# Substitutions in a minibinder against nicotinate nucleotide adenylyltransferase

Target, the nicotinate (nicotinamide) nucleotide adenylyltransferase of Anaerobiospirillum: MAYIALYGGSFNPIHNGHIKTAIELIKNFKFDKLMFMPNASPPHKNTVKLPYDARMDMLKAALAECQDLPLEISTAEQDSSIAHYTYETLTELRKEHPNDRFAFIMGMDSLLALHTWKRGLEIIELCDIIVLNRPGYDLNDLIADTKECICHHLSASACKALNLSEHDPSACKTLNLSEHDPSACKTLNLKDDAPSDRAHLNMGEDAPSACDDLNICKNEPYCACGHQFHFAQNQDFDVSSTQLRELIASSPKQAPKQLYELLSGAVIDIIYSRHFYGAN

Starting minibinder, 91 residues: MEEIKKYLDEFSQKELKRYIYGSIIAARKLKLNPEDVSAALTPEERQAMKELVAKMKEKSKDKEKAKEFVDSLTEEEAETLGIYFQLLLGR

Predicted complex (target, then binder):
């Protein structure tokens, strides 16, 4: 059984913030590998400006400089002629790898919009969810359904940190990640939502015995009873693809020196030789 | 587009309005450009959607006003905004 992280995104372009975040997550969660999963531009959206293959070329170039790391690329969403829904993509990946456990990595922006994703609040039934926490986002902005989903799938330590209760009238305020009552957490996780591969859930330290009380494990990334939400503190790698695209557009003739701190040299070479993002 | 409508058809009107309210709050935090809606819409559908989105932006400047706006939506308006947020935010 392998623990595989999936890092979905546009990667437009892939940058050192993505790579550094991936490395930190592999270390902290002990993933056997992490797969970057670039999305295709959906046919009904006009938000991604470079085609999939161009973004893939840059991703491959960046990872060629990281050969000693367990970083891979998934092409699961490469077909630009169809809409890709994350729930369906994860369903197919689980069928292809029935003995593996997955974690899906998302930003706070994705968490805020998760209710808009097709069966988005059911993704937790397929894999763990790791949310990259960022300043400027407030968990009180989540709709109640998303808050309830998070509450039902927290580890014991995360429940303690979140100060959540199933029927708290001030639930929106309590999702500011304050301390959480452990007994309320046990109540919220009475359902048996464990994945079909329950043996994988006991790979960590001494997890609670079977799903008898359906407790979230206090010190383990894997609950014996199911998948969990985790909130990761990787804020030191605050790099924005939008800021990078603006920097390139403002320096069309030559990559500025600071760009080499934010992108791999191979990616910069592709951007400037192929005239991406306004490079000339 | 048919898949988006099938998904939204699973919601009751109360559920759809809750979905829209959450989407308004998320969109404000994400600073998304509502004009980047898919070309899959006819010019008439796109224009009607743009007019409704403009009304939403004017009338939903805080959480209390957003809830009032959502509560006032007709079934047709709620369906239109549901499609809009699926196009803008859906995955």

The site centred on the target's stretch from D109 to K118, which met binder helices 2 and 6 and the loops after them. Target D141 and D145 formed an acidic flank that paired with basic binder residues, while target H44, Y85 and T86 offered further contacts.

All structures, and every verdict on whether binding rose, fell or held, were computed rather than measured. Each variant was built on the baseline, the best design so far, and its substitutions were kept only if it improved on that design.

## 1. D36A

The D36A variant was predicted to associate with the target about as readily as the baseline. In helix 3, the aspartate had only grazed target N46 and T47, and alanine grazed target H44, so the carboxylate appeared dispensable.

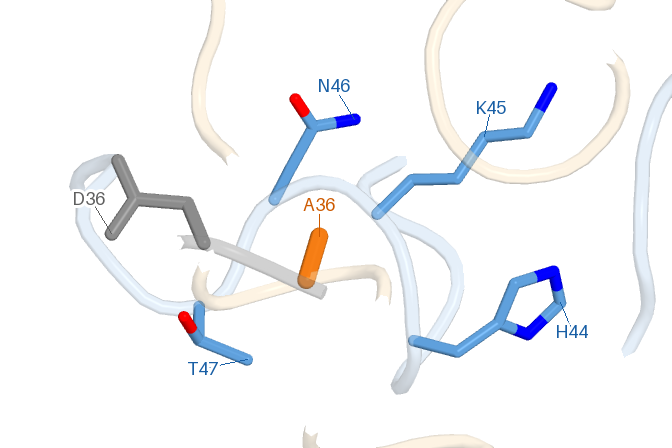
D36A beside target H44, K45, N46 and T47, with the old side chain gray, the new one orange and target residues blue. The close-ups each come from a single predicted structure, whose polar contacts are dashed; the text counts only contacts that most of the models share.

## 2. K29N/S38E/K63L/L88Y

With K29N/S38E/K63L/L88Y, predicted affinity stayed roughly where it was. Replacing the lysines removed their salt bridges to target D141, along with binder K29's packing against target L112. Binder R28 paired with D141 instead, and binder Y88 made a backbone hydrogen bond to target K45, so gains may have offset losses.

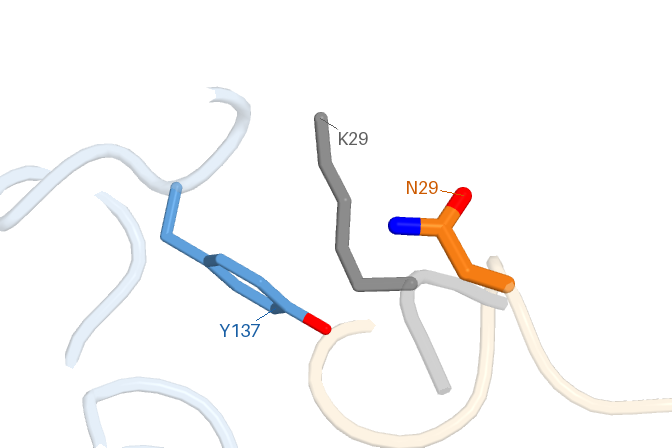
K29N near target Y137, with the old binder laid onto the new pose.

## 3. A26M

Evaluated A26M. This binder was predicted to bind far more weakly than the baseline. The helix 2 alanine had rested against target L112. Methionine also reached target A113, but binder Y19 lost its backbone hydrogen bond to target H115, and binder I25 and L89 lost packing. The extra bulk probably displaced its neighbours.

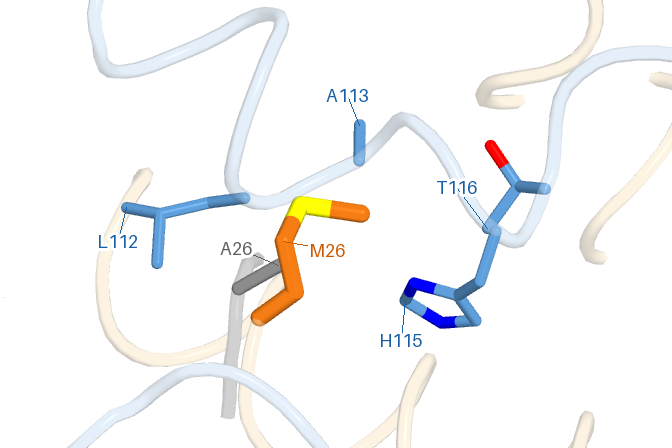
A26M with target L112, A113, H115 and T116.

## 4. Y19E/F85V/L87E/R91F

The Y19E/F85V/L87E/R91F variant was expected to associate far less readily than the baseline, and could not be placed reliably. Binder Y19 had lain against target H115 and T116, binder L87 against target H44, and binder R91 against target W117. Putting charges at packing positions may have hurt, but no substitution was isolated.

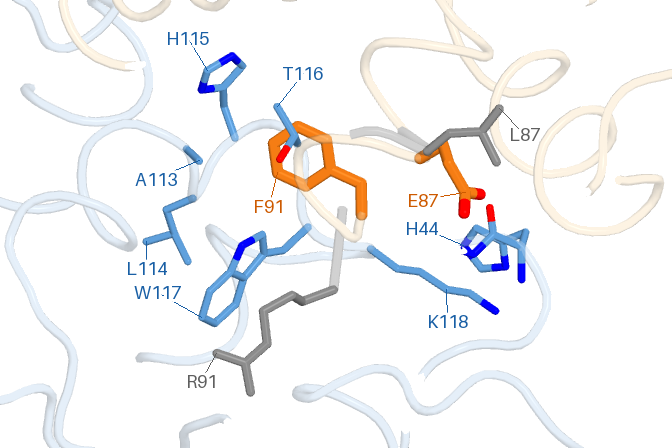
R91F and L87E laid onto the earlier pose, near target H44, K45 and W117.

## 5. A39G

With A39G, computed affinity was essentially unchanged. The helix 3 alanine had brushed target H44 and N46, and glycine made no lasting contact, suggesting that the methyl group contributed little.

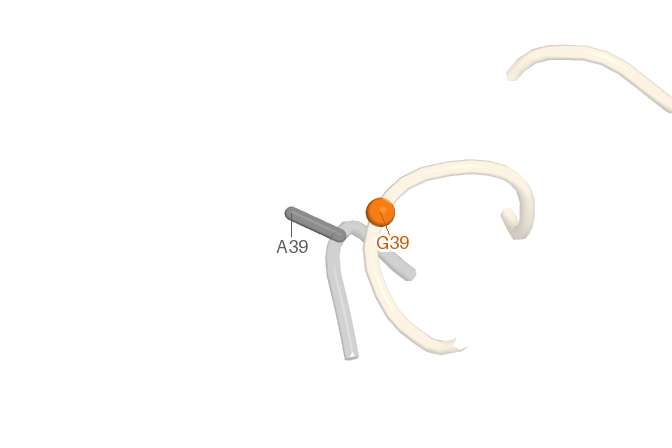
A39G, with no target residue close enough to draw.

## 6. F85N

Evaluated F85N. Modelled binding was far weaker than the baseline's. The helix 6 phenylalanine had only skimmed target T116, and asparagine held no contact, while binder R91's backbone hydrogen bond moved from target T86 to K118. The ring may have supported the binder's own fold, since its direct contact hardly explained the loss.

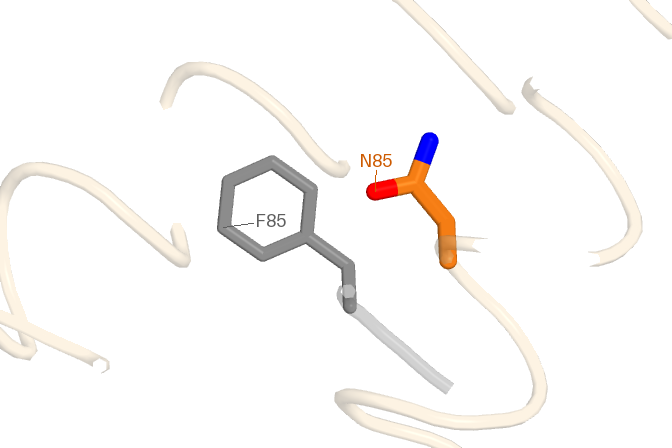
F85N, with no target residue within drawing range.

## 7. Y19I/L30Y/K63E/G90D

The Y19I/L30Y/K63E/G90D variant was predicted to associate far less readily, and its position on the target was uncertain. It removed the ring lying against target H115 and T116, enlarged the residue beside target D109 and Y137, and reversed a charge paired with target D141. Any of these could have contributed.

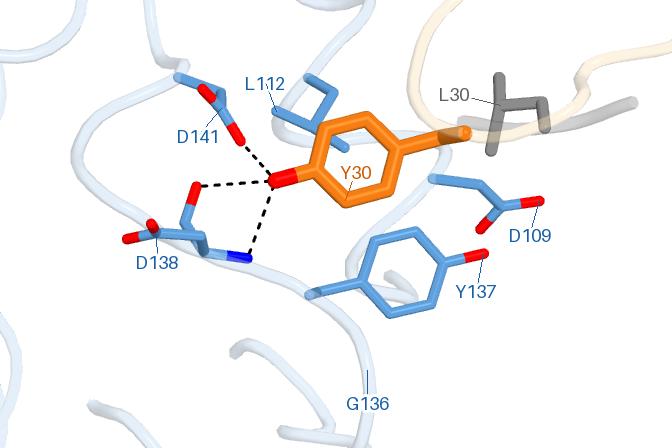
L30Y among target D109, L112, Y137 and D141.

## 8. E3L/A26I/L30W/R91M

With E3L/A26I/L30W/R91M, predicted affinity fell sharply, and no dependable complex emerged. Leucine could not reproduce binder E3's hydrogen bond to target Y85, and isoleucine added bulk beside target L112. Crowding would fit the A26M result, though the other substitutions clouded that reading.

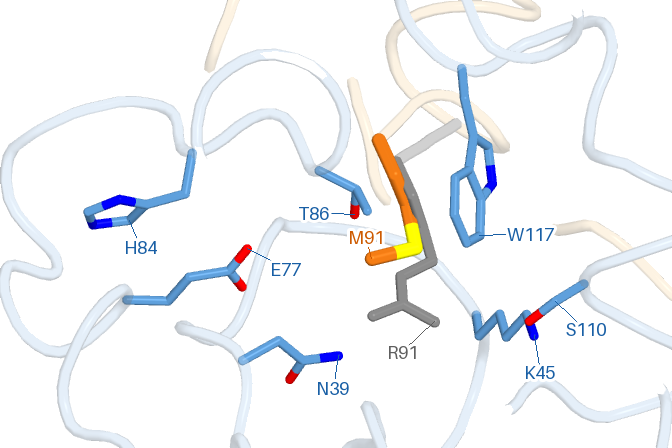
R91M with target H84, T86, S110 and W117.

## 9. G22A/V37D/I83M/R91N

Evaluated G22A/V37D/I83M/R91N. This binder was expected to bind far more weakly, with no trustworthy placement. Of the replaced residues, only the terminal R91 had made substantial contacts, with target T86 and W117. Losing these or disturbing the binder's internal packing were both plausible causes.

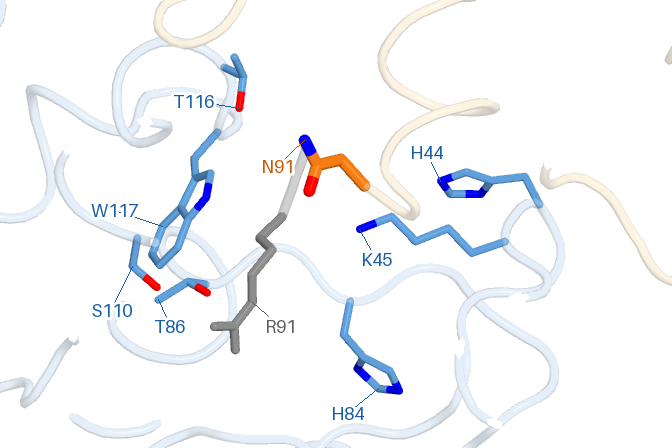
R91N laid onto the earlier pose, near target H84, T86 and W117.

## 10. S38L

The S38L variant was modelled to associate about as readily as the baseline. The helix 3 serine had lightly touched target K45 and N46, and leucine found no steady partner, consistent with a peripheral position.

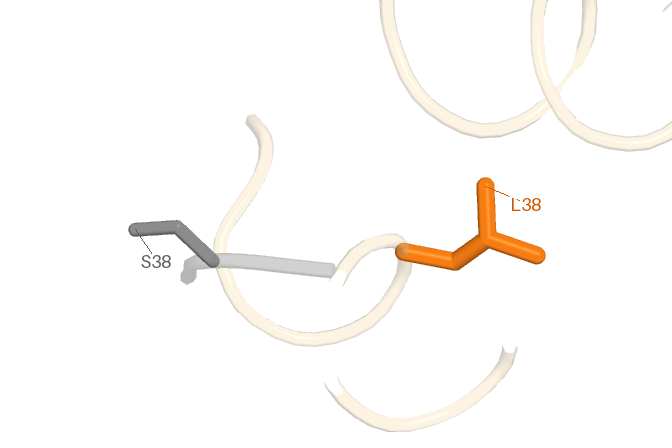
S38L, with the old binder laid onto the new pose and no target residue near enough to show.

## 11. E3K

With E3K, predicted affinity fell. The helix 1 glutamate had hydrogen-bonded to target Y85, whereas lysine merely leaned against it. An acceptor or a negative charge seemed to suit this position better.

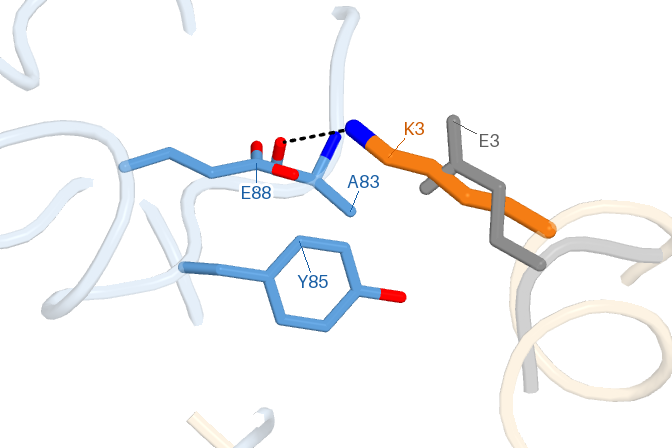
E3K beside target A83, Y85 and E88.

## 12. S23R

Evaluated S23R. Computed binding was far weaker than the baseline's, and the binder could not be positioned with confidence. The helix 2 serine had engaged target H115 through backbone and side-chain hydrogen bonds. Arginine was probably too long for so close an approach.

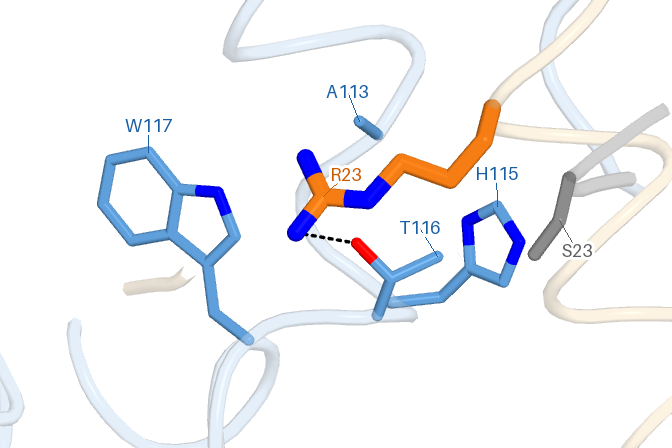
S23R with target A113, H115, T116 and W117.

## 13. A26Y

The A26Y variant was predicted to associate far less readily than the baseline. Tyrosine reached beyond target L112 to D109 and A113, but binder L30 and L89 lost their respective contacts with those residues. As with methionine, a larger side chain apparently gained contact at its neighbours' expense.

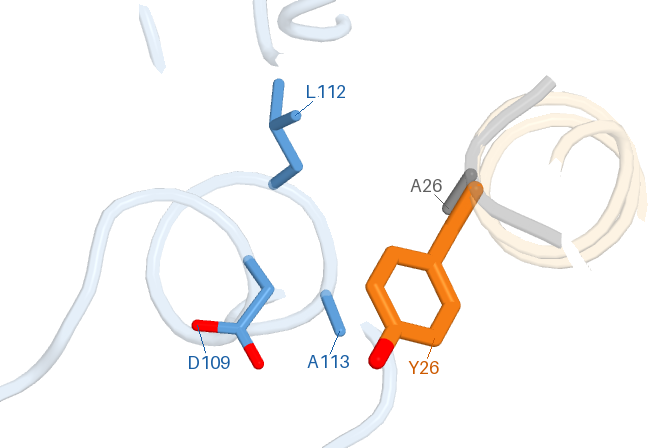
A26Y against target D109, L112 and A113.

## 14. L30K

With L30K, predicted affinity rose, and this variant became the baseline. The loop leucine had lain against target D109 and Y137, whereas lysine held no steady contact. Binder A26 gained packing with target A113, and binder R28 replaced K29 in pairing with target D141. Positive charge may have suited this acidic neighbourhood, although no direct contact of the new lysine explained the gain.

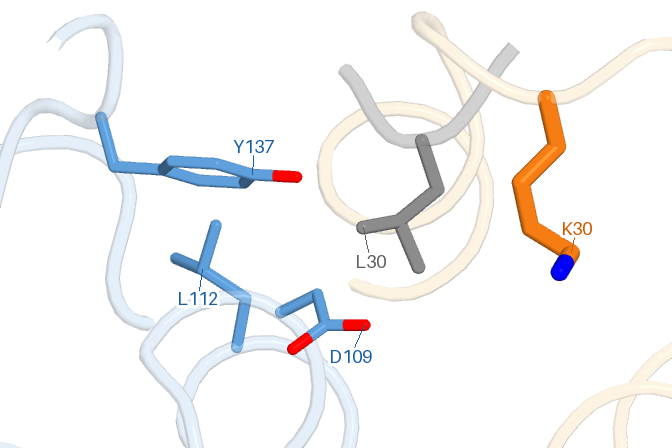
L30K near target D109, L112 and Y137.

## 15. K6E/K59V/E79F/L88S

Evaluated K6E/K59V/E79F/L88S. This binder was predicted to bind more strongly than the L30K baseline, and all four substitutions were carried forward. Binder positions 6, 59 and 79 had no lasting target contact before or after. In helix 6, L88S gave up a backbone hydrogen bond to target K45. Binder K30 now formed a salt bridge with target D109, a possible indirect benefit that could not be assigned to any one substitution.

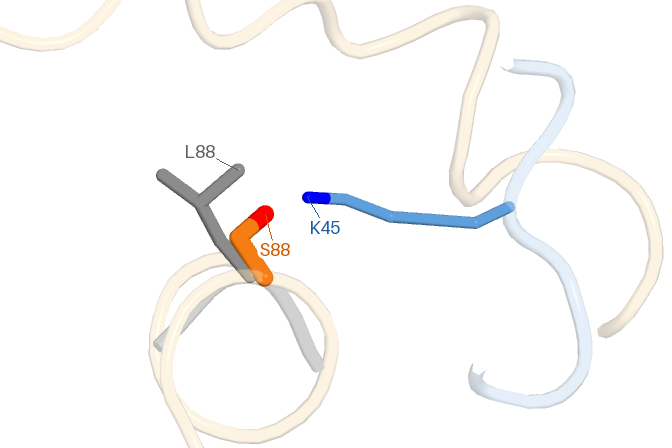
L88S beside target K45.

## 16. Y19E

The Y19E variant was expected to associate less readily than the new baseline, and was dropped. In helix 2, glutamate kept the tyrosine's contacts with target H115 but lost its packing against target T116, which binder Q86 picked up. It also sat close to target D145, so charge repulsion probably added to the cost of losing the ring.

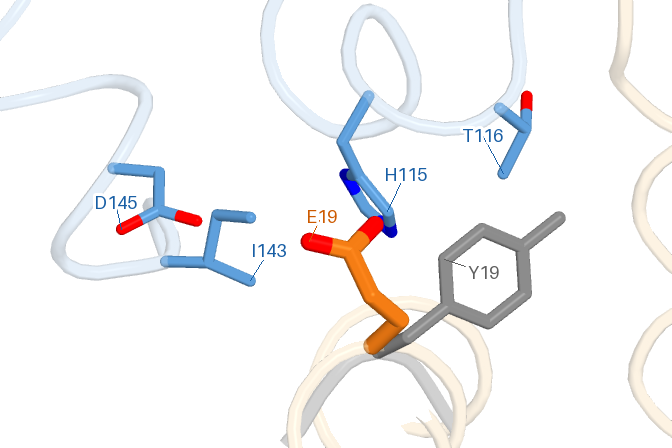
Y19E with target H115, T116, I143 and D145.

## Final design

The best design was variant 15, carrying K6E/L30K/K59V/E79F/L88S relative to the start. It was predicted to bind far better than the starting design, with a confidently modelled interface.

Final sequence: MEEIKEYLDEFSQKELKRYIYGSIIAARKKKLNPEDVSAALTPEERQAMKELVAKMKEVSKDKEKAKEFVDSLTEEEAFTLGIYFQLSLGR

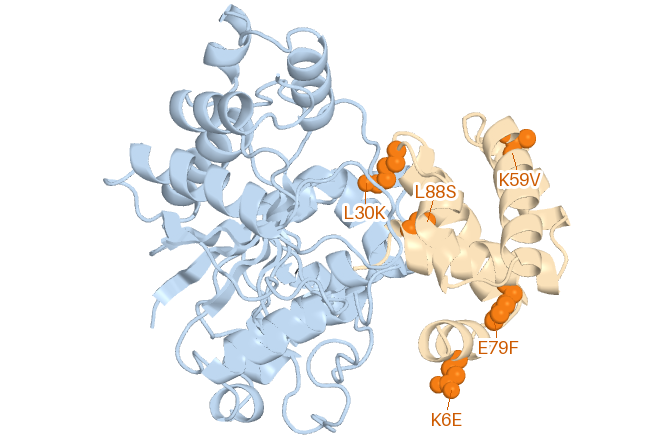
The final complex, with the target pale blue, the binder pale orange and side chains that differ from the start as orange spheres.

## What this target wants from a binder

The predictions favored a close fit of binder helix 2 against target L112 through T116. That meant tyrosine over glutamate at binder position 19, a small hydrogen-bonding serine at 23 and a compact alanine at 26. In the final model, binder Q86, L89 and R91 extended the interface across target A113, T116, W117 and T86, and binder L87 covered target H44, though none of these binder residues was tested alone.

Around this core, the models favored complementary charge. Binder R18 paired with target D145, binder R28 and K63 with target D141, and binder K30 with target D109. Glutamate was preferred to lysine at binder position 3, and finally paired with target K118.

Binder positions 36, 38 and 39 tolerated the changes tried without predicted benefit. The predictions argued against bulk at binder positions 23 and 26, negative charge near target D145, and asparagine in place of binder F85, which mattered despite scarcely meeting the target.